# Swaps in a minibinder against a Lachnospiraceae excisionase-family protein

A cysteine sat on a strand at the binding site, with leucines nearby and a lysine- and arginine-rich stretch just beyond it. It belonged to the target, an excisionase-family DNA binding domain-containing protein from Lachnospiraceae, which was paired with an 86-residue helical minibinder. All structures and outcomes here were model predictions, untested by experiment.

Target sequence: MNNESYERKPRMEKEVPIWEKYLLTIEEAALYTNVGQNRLAAMLRKPSCSFVLYCGRKKLVKRKELEKYLDENIELD

Starting binder: SNARRQRLHDMLADALDNFIRAIGGSPEAVQIAREIFPLLREEIVEEGARGATDALRNMLRDLFSHAPPSAHDALDRRLDEILAMQ

This is the structural model for those sequences.
């Protein structure tokens, strides 16, 4: 919107719906996929996990990679 | 001092915003940076974690690899200046 004048510096804050985020918390990923948080946490601990991202001390879920995994796999373990 | 912590948060956000505005990037890269930065900012400011500062630098170099090395170096110096104020 054009109400903000010319010298306003944007801040690094933004809210987007879960389905538009690139990175999800475990809680958000559970809501998005309807997979339990404990099961997601177990999946993230596997060395072969393709959709975990470590960000400082936090573990995040790469949404698009989780979607690919679920599309390609029938059973979760 | 909460006011000091908030100022540090704002200075870090401004430094990153200025960097991104100057060099540009894909909408995806910008969105990913916006999603990650608040998480790393808290670890950097609240905990003083050197690992979180390194994670931020590495992430930014990956996301914005098109930027000249001098731009990355300038951002690194600004980050060091801001954190030295703690």

## Round 1: p.Asp14Asn

The binder's Asp14, on helix 1, only grazed target Arg11. Its swap to asparagine was best thought of as neutral for predicted binding, and the starting design remained the current lead. Asn14 made no lasting contact, and binder Asp17 let go of target Pro10 and Arg11, suggesting that those contacts contributed little.

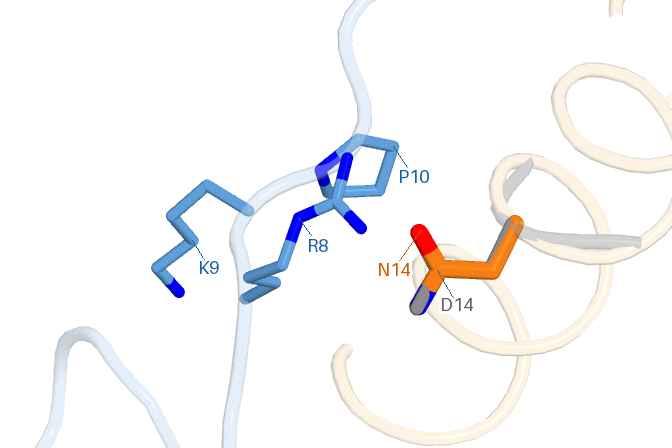
Close-up of p.Asp14Asn, with the old side chain gray, the new one orange, and target Arg8, Lys9 and Pro10 blue. Here and below, any dashes link polar atoms that lie close in one sampled model; the discussion ignores those that don't recur across predictions.

## Round 2: p.Ile36Glu

Binder Ile36, on helix 2, rested against target Leu23 and Cys55. With glutamate there, the modelled complex seemed far more loosely bound than with the current lead. No reliable pose emerged; burying a charge against this nonpolar patch was probably costly.

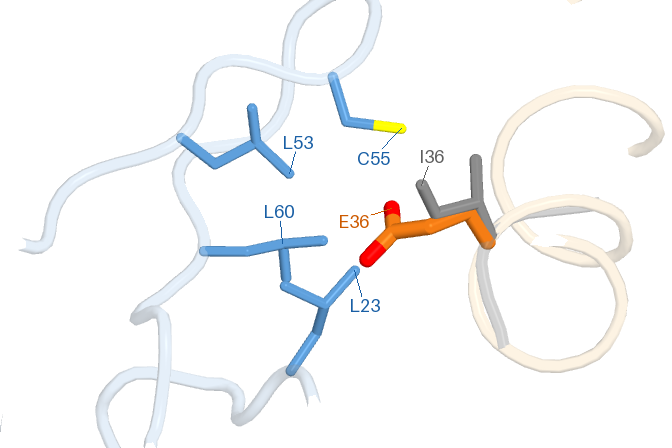
Close-up of p.Ile36Glu with target Leu23, Leu53, Cys55 and Leu60.

## Round 3: p.Pro38Arg

Binder Pro38, on helix 2, brushed target Met12. When arginine replaced it in the current lead, predicted binding weakened. The binder could not be placed with confidence. Proline may have shaped the helix usefully, or the lysine-rich target may have repelled the added positive charge.

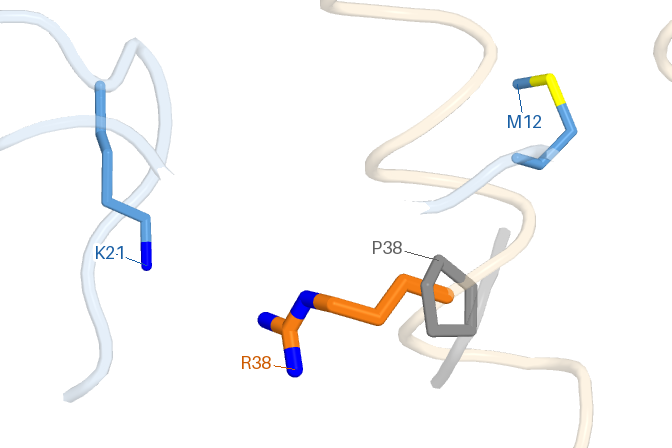
Close-up of p.Pro38Arg with target Met12 and Lys21.

## Round 4: p.Leu40Asn

Leu40, on binder helix 2, lay against target Cys55. The binder bearing asparagine there was predicted to stick far worse than the current lead. Its pose was uncertain, but a polar amide likely made a poor substitute for leucine's hydrophobic packing.

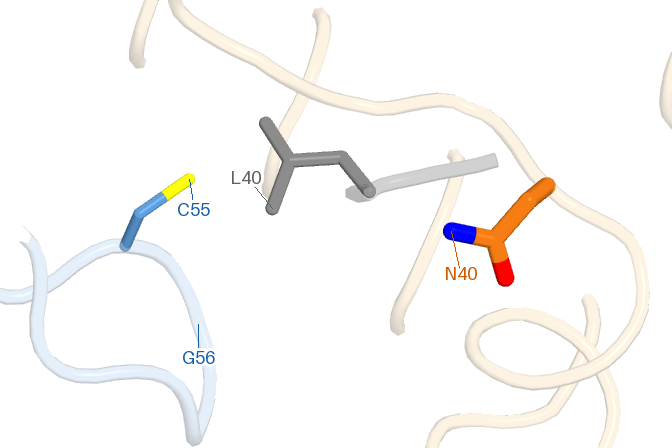
Close-up of p.Leu40Asn with target Cys55 and Gly56.

## Round 5: p.Leu83Ala

Binder Leu83, on helix 4, had no persistent contact with the target. The computation placed its swap to alanine far above the current lead, and the swap was carried forward.

Ala83 also stayed off the interface, but the pose shifted. Binder Glu42 gained a salt bridge to target Lys58, while binder Glu43 and Met59 settled against target Cys55 and Leu53, respectively. Helix 1 lost some contacts with target Pro10, Arg11 and Met12. The smaller side chain may have let the helices repack to meet the target's strands better.

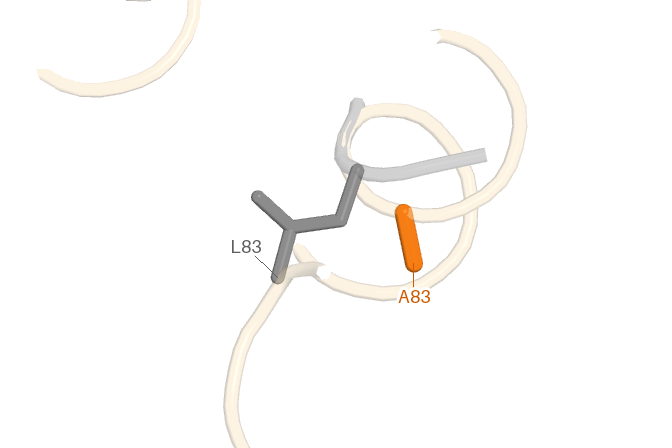
Close-up of p.Leu83Ala, with no target residue near enough to draw.

## Round 6: p.Glu35Tyr

Binder Glu35, on helix 2, lay against target Lys21 and Tyr22 and hydrogen-bonded to the backbone of target Tyr22 and Leu23. Assessed with tyrosine there, the binder underperformed the current lead in prediction.

In a shifted pose, Tyr35 touched target Val16, Lys21 and Tyr22 and bonded to the backbone of target Glu20. New contacts formed elsewhere, but binder Glu42 lost its bridge to target Lys58. Leaving the two original backbone bonds unreplaced may have outweighed the gains.

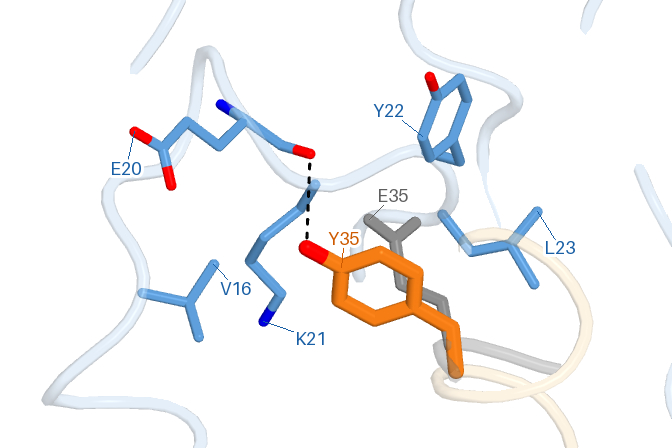
Close-up of p.Glu35Tyr with target Val16, Glu20, Lys21, Tyr22 and Leu23.

## Round 7: p.Ile36Tyr

Binder Ile36 still touched target Leu23 and Cys55. Its swap to tyrosine amounted to a predicted downgrade from the current lead. Tyr36 kept only the cysteine contact, the pose moved, and binder Leu39 came off target Leu60. Together with the glutamate result, this suggested a space suited to a compact, nonpolar side chain.

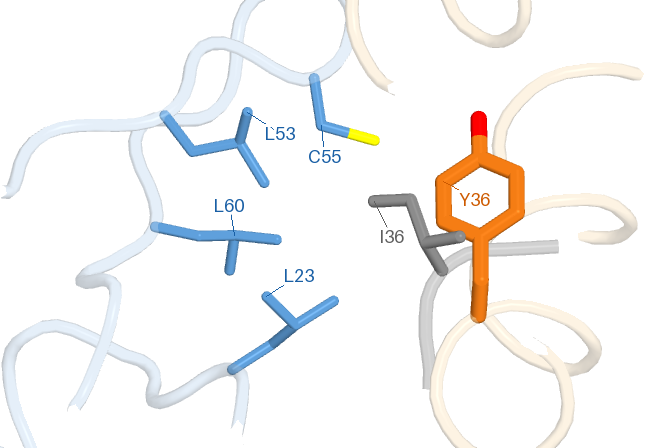
Close-up of p.Ile36Tyr with target Leu23, Leu53, Cys55 and Leu60.

## Round 8: p.Asp62Trp

Binder Asp62, on helix 3, formed a salt bridge with target Lys62. With tryptophan there, the modelled complex seemed much looser than the current lead's. Trp62 found no stable partner, and the binder shifted toward target Met12, shedding contacts with target Cys55 and Lys58. Lost charge pairing, added bulk or both probably dislodged it.

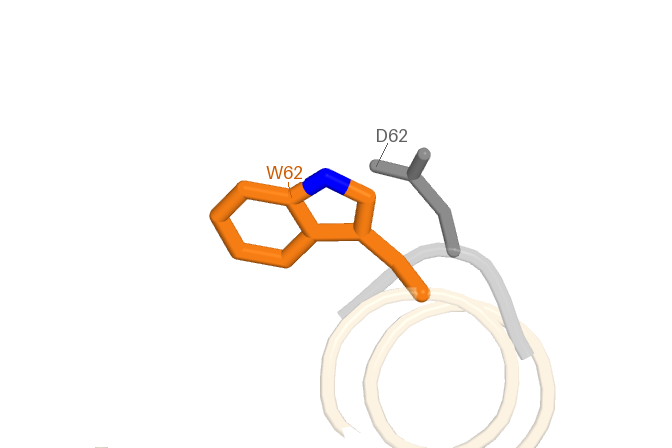
Close-up of p.Asp62Trp, with no target residue near enough to draw.

## Round 9: p.Glu35Met

Binder Glu35 held the backbone of target Tyr22 and Leu23. When methionine took its place in the current lead, predicted binding was essentially unchanged, and the swap was not kept.

Met35 leaned on target Lys21 and Leu23 without those hydrogen bonds. The pose shifted, and binder Gln31 bonded to the backbone of target Glu20 and Tyr22, perhaps compensating.

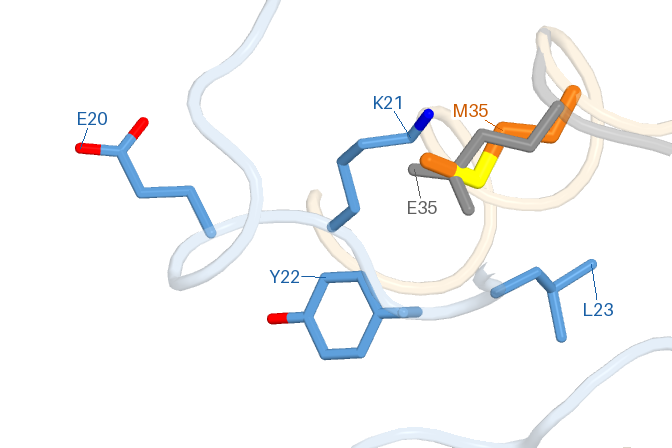
Close-up of p.Glu35Met with target Glu20, Lys21, Tyr22 and Leu23.

## Round 10: p.Met59Asn

Met59, on binder helix 3, spanned target Leu53 and Cys55. The binder bearing asparagine there was expected to stick worse than the current lead. Asn59 reached only the leucine, and binder Glu43 lost a salt bridge to target Lys58. The shorter, polar side chain likely covered this hydrophobic strand less well.

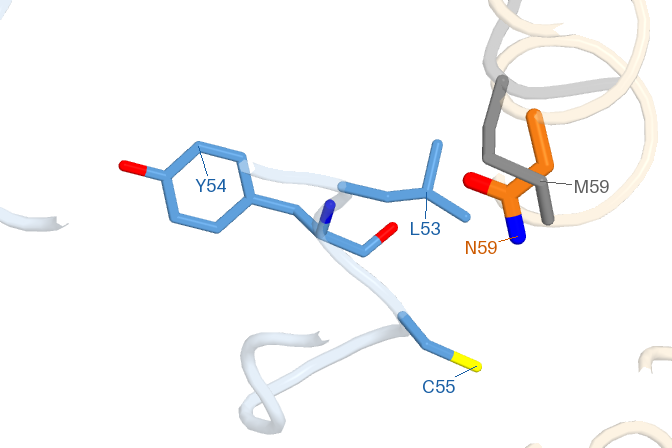
Close-up of p.Met59Asn with target Leu53, Tyr54 and Cys55.

## Round 11: p.Met85Gln

Binder Met85, on helix 4, made no lasting target contact. The prediction ranked its swap to glutamine above the current lead, and it was carried forward alongside p.Leu83Ala. Gln85 did not engage the target either, so the contacts left the gain unexplained.

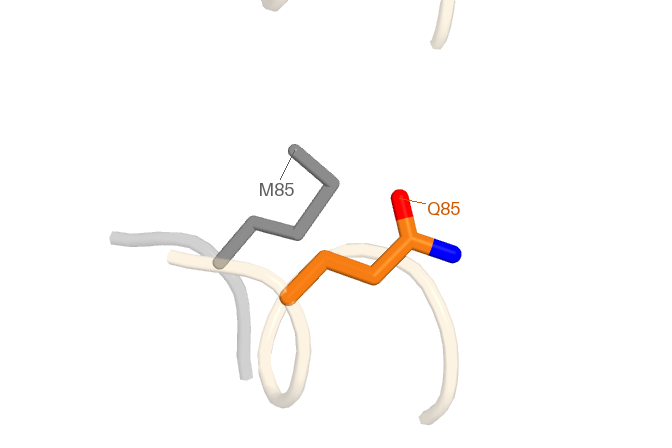
Close-up of p.Met85Gln, with no target residue near enough to draw.

## Round 12: p.Arg34Phe

Binder Arg34, on helix 2, skimmed target Met12. Modelled with phenylalanine there, the binder performed like the current lead, which stayed in place. Phe34 had no consistent contact, suggesting that this position added little to the interface.

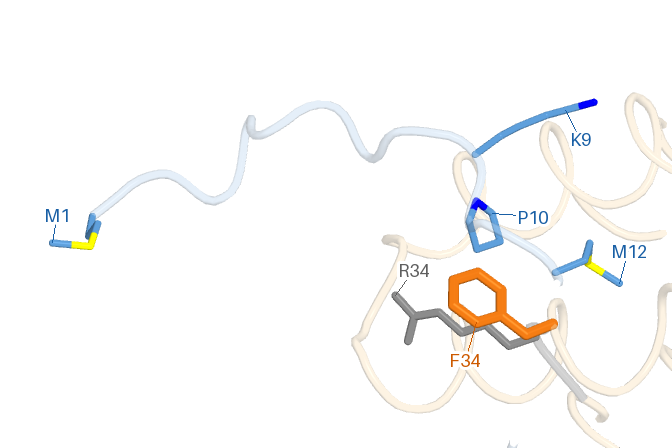
Close-up of p.Arg34Phe with target Met1, Lys9, Pro10 and Met12.

## Round 13: p.Ala13Leu

Binder Ala13, on helix 1, scarcely reached target Arg11. Its swap to leucine counted as neutral for predicted binding and left the current lead standing. Leu13 made no sustained contact, so the extra hydrophobic surface apparently went unused.

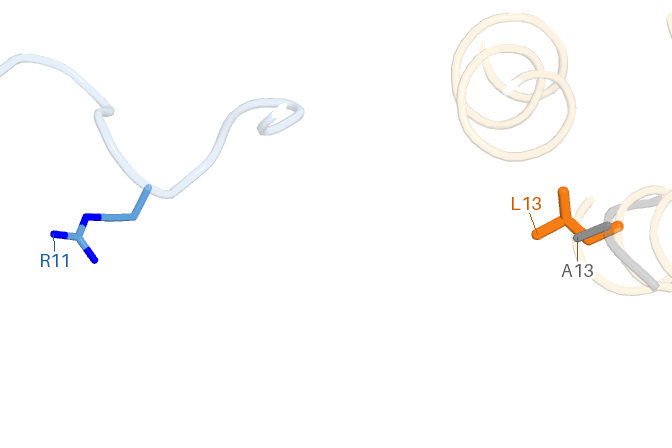
Close-up of p.Ala13Leu with target Arg11.

## Round 14: p.Glu28Gly

Binder Glu28, on helix 2, rested on target Tyr22. With glycine there, the computed complex seemed just as tightly bound as the current lead's, and the swap was not kept. Gly28 only grazed the tyrosine, which binder Gln31 and Ile32 probably covered well enough.

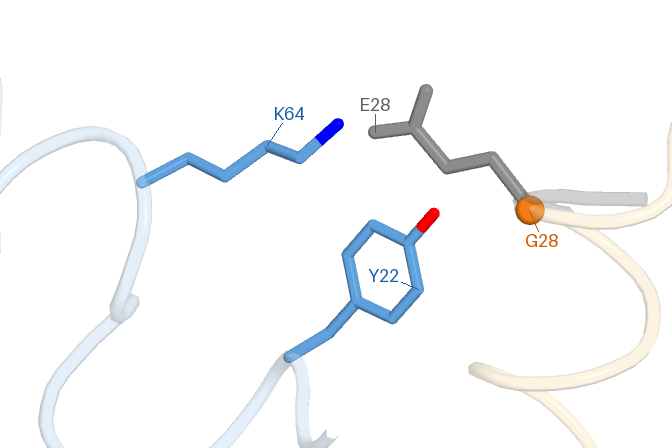
Close-up of p.Glu28Gly with target Tyr22 and Lys64.

## Round 15: p.Glu35Met

Binder Glu35 still bonded to the backbone of target Tyr22 and Leu23. When methionine was introduced into the current lead, now carrying Gln85, predicted binding weakened.

Met35 again touched target Lys21 and Leu23, but this time binder Gln31 gained no backbone bonds. That may explain the difference from round 9: glutamate seemed dispensable only when a neighbor took over part of its job.

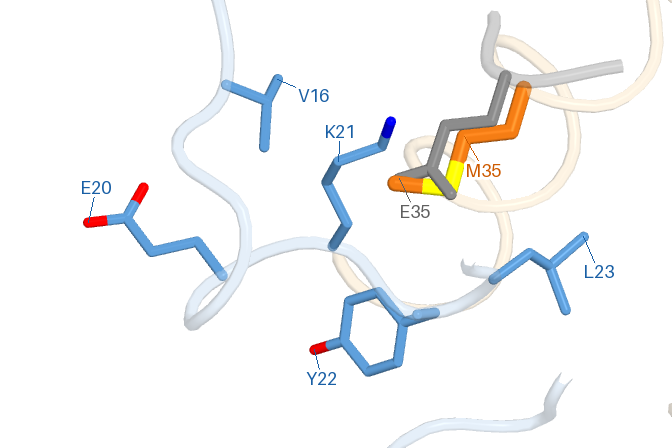
Close-up of p.Glu35Met with target Val16, Glu20, Lys21, Tyr22 and Leu23.

## Round 16: p.Glu47Pro

Glu47, on binder helix 2, formed a salt bridge with target Arg57. The binder bearing proline there was predicted to hold on less well than the current lead. That bridge vanished, as did binder Glu46's bridge to target Lys58 and binder Ala55's contact with target Cys55. Besides removing a charge, proline may have distorted the local backbone.

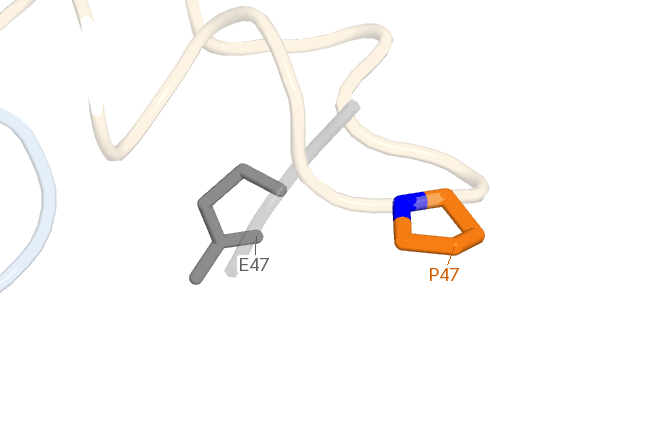
Close-up of p.Glu47Pro, with no target residue near enough to draw.

## Round 17: p.Ala55Asp

Binder Ala55, on helix 3, sat against target Cys55. The computation put its swap to aspartate below the current lead. Asp55 touched target Cys55 and Gly56, but the pose moved, binder Glu43 left the cysteine, and binder Glu46 and Glu47 lost their salt bridges. A larger, charged group probably fitted poorly in this snug, nonpolar spot.

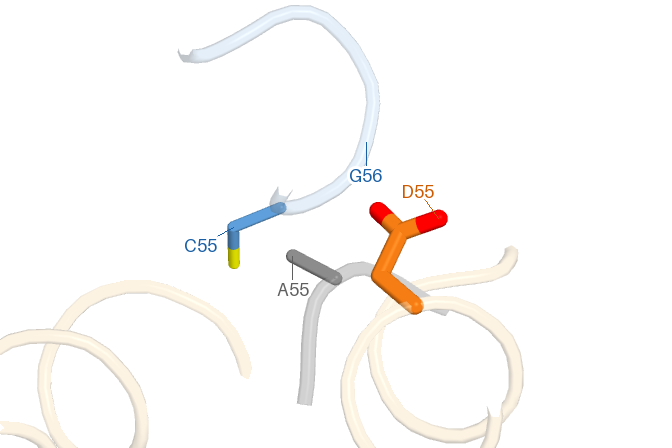
Close-up of p.Ala55Asp with target Cys55 and Gly56.

## The design with p.Leu83Ala + p.Met85Gln

The best design overall carried p.Leu83Ala + p.Met85Gln. It was predicted to bind far better than the start, with a confidently modelled interface, although neither swapped residue steadily touched the target.

Final binder: SNARRQRLHDMLADALDNFIRAIGGSPEAVQIAREIFPLLREEIVEEGARGATDALRNMLRDLFSHAPPSAHDALDRRLDEIAAQQ

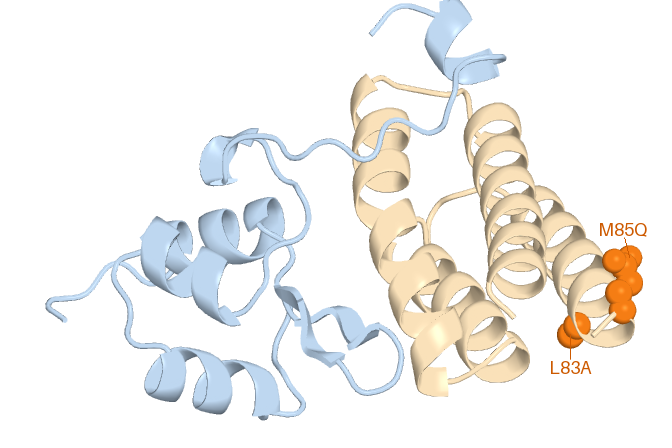
The whole final complex, with the target pale blue, the binder pale orange and the side chains of p.Leu83Ala + p.Met85Gln as orange spheres.

## What this target wanted from a binder

The predictions favored nonpolar cover for target Leu23, Leu53 and Cys55: aliphatic side chains at binder positions 36 and 40, a small one at 55 and a long, flexible one at 59. Ile36 and Leu40 were not among the final design's steady contacts, so they may also have supported its fold. Around this patch, the models favored acidic binder residues, with Glu43 and Glu46 facing target Lys58, Glu47 facing target Arg57, and Asp62 facing target Lys62. Binder Glu35 supplied hydrogen bonds to the backbone of target Tyr22 and Leu23.

The predictions argued against polar, charged or oversized groups on the nonpolar patch, arginine at binder position 38, proline at 47 and tryptophan at 62. Binder positions 13, 14, 28 and 34 tolerated the swaps tried. The predicted gains came from alanine at 83 and glutamine at 85 on helix 4, with the interface residues left as they were.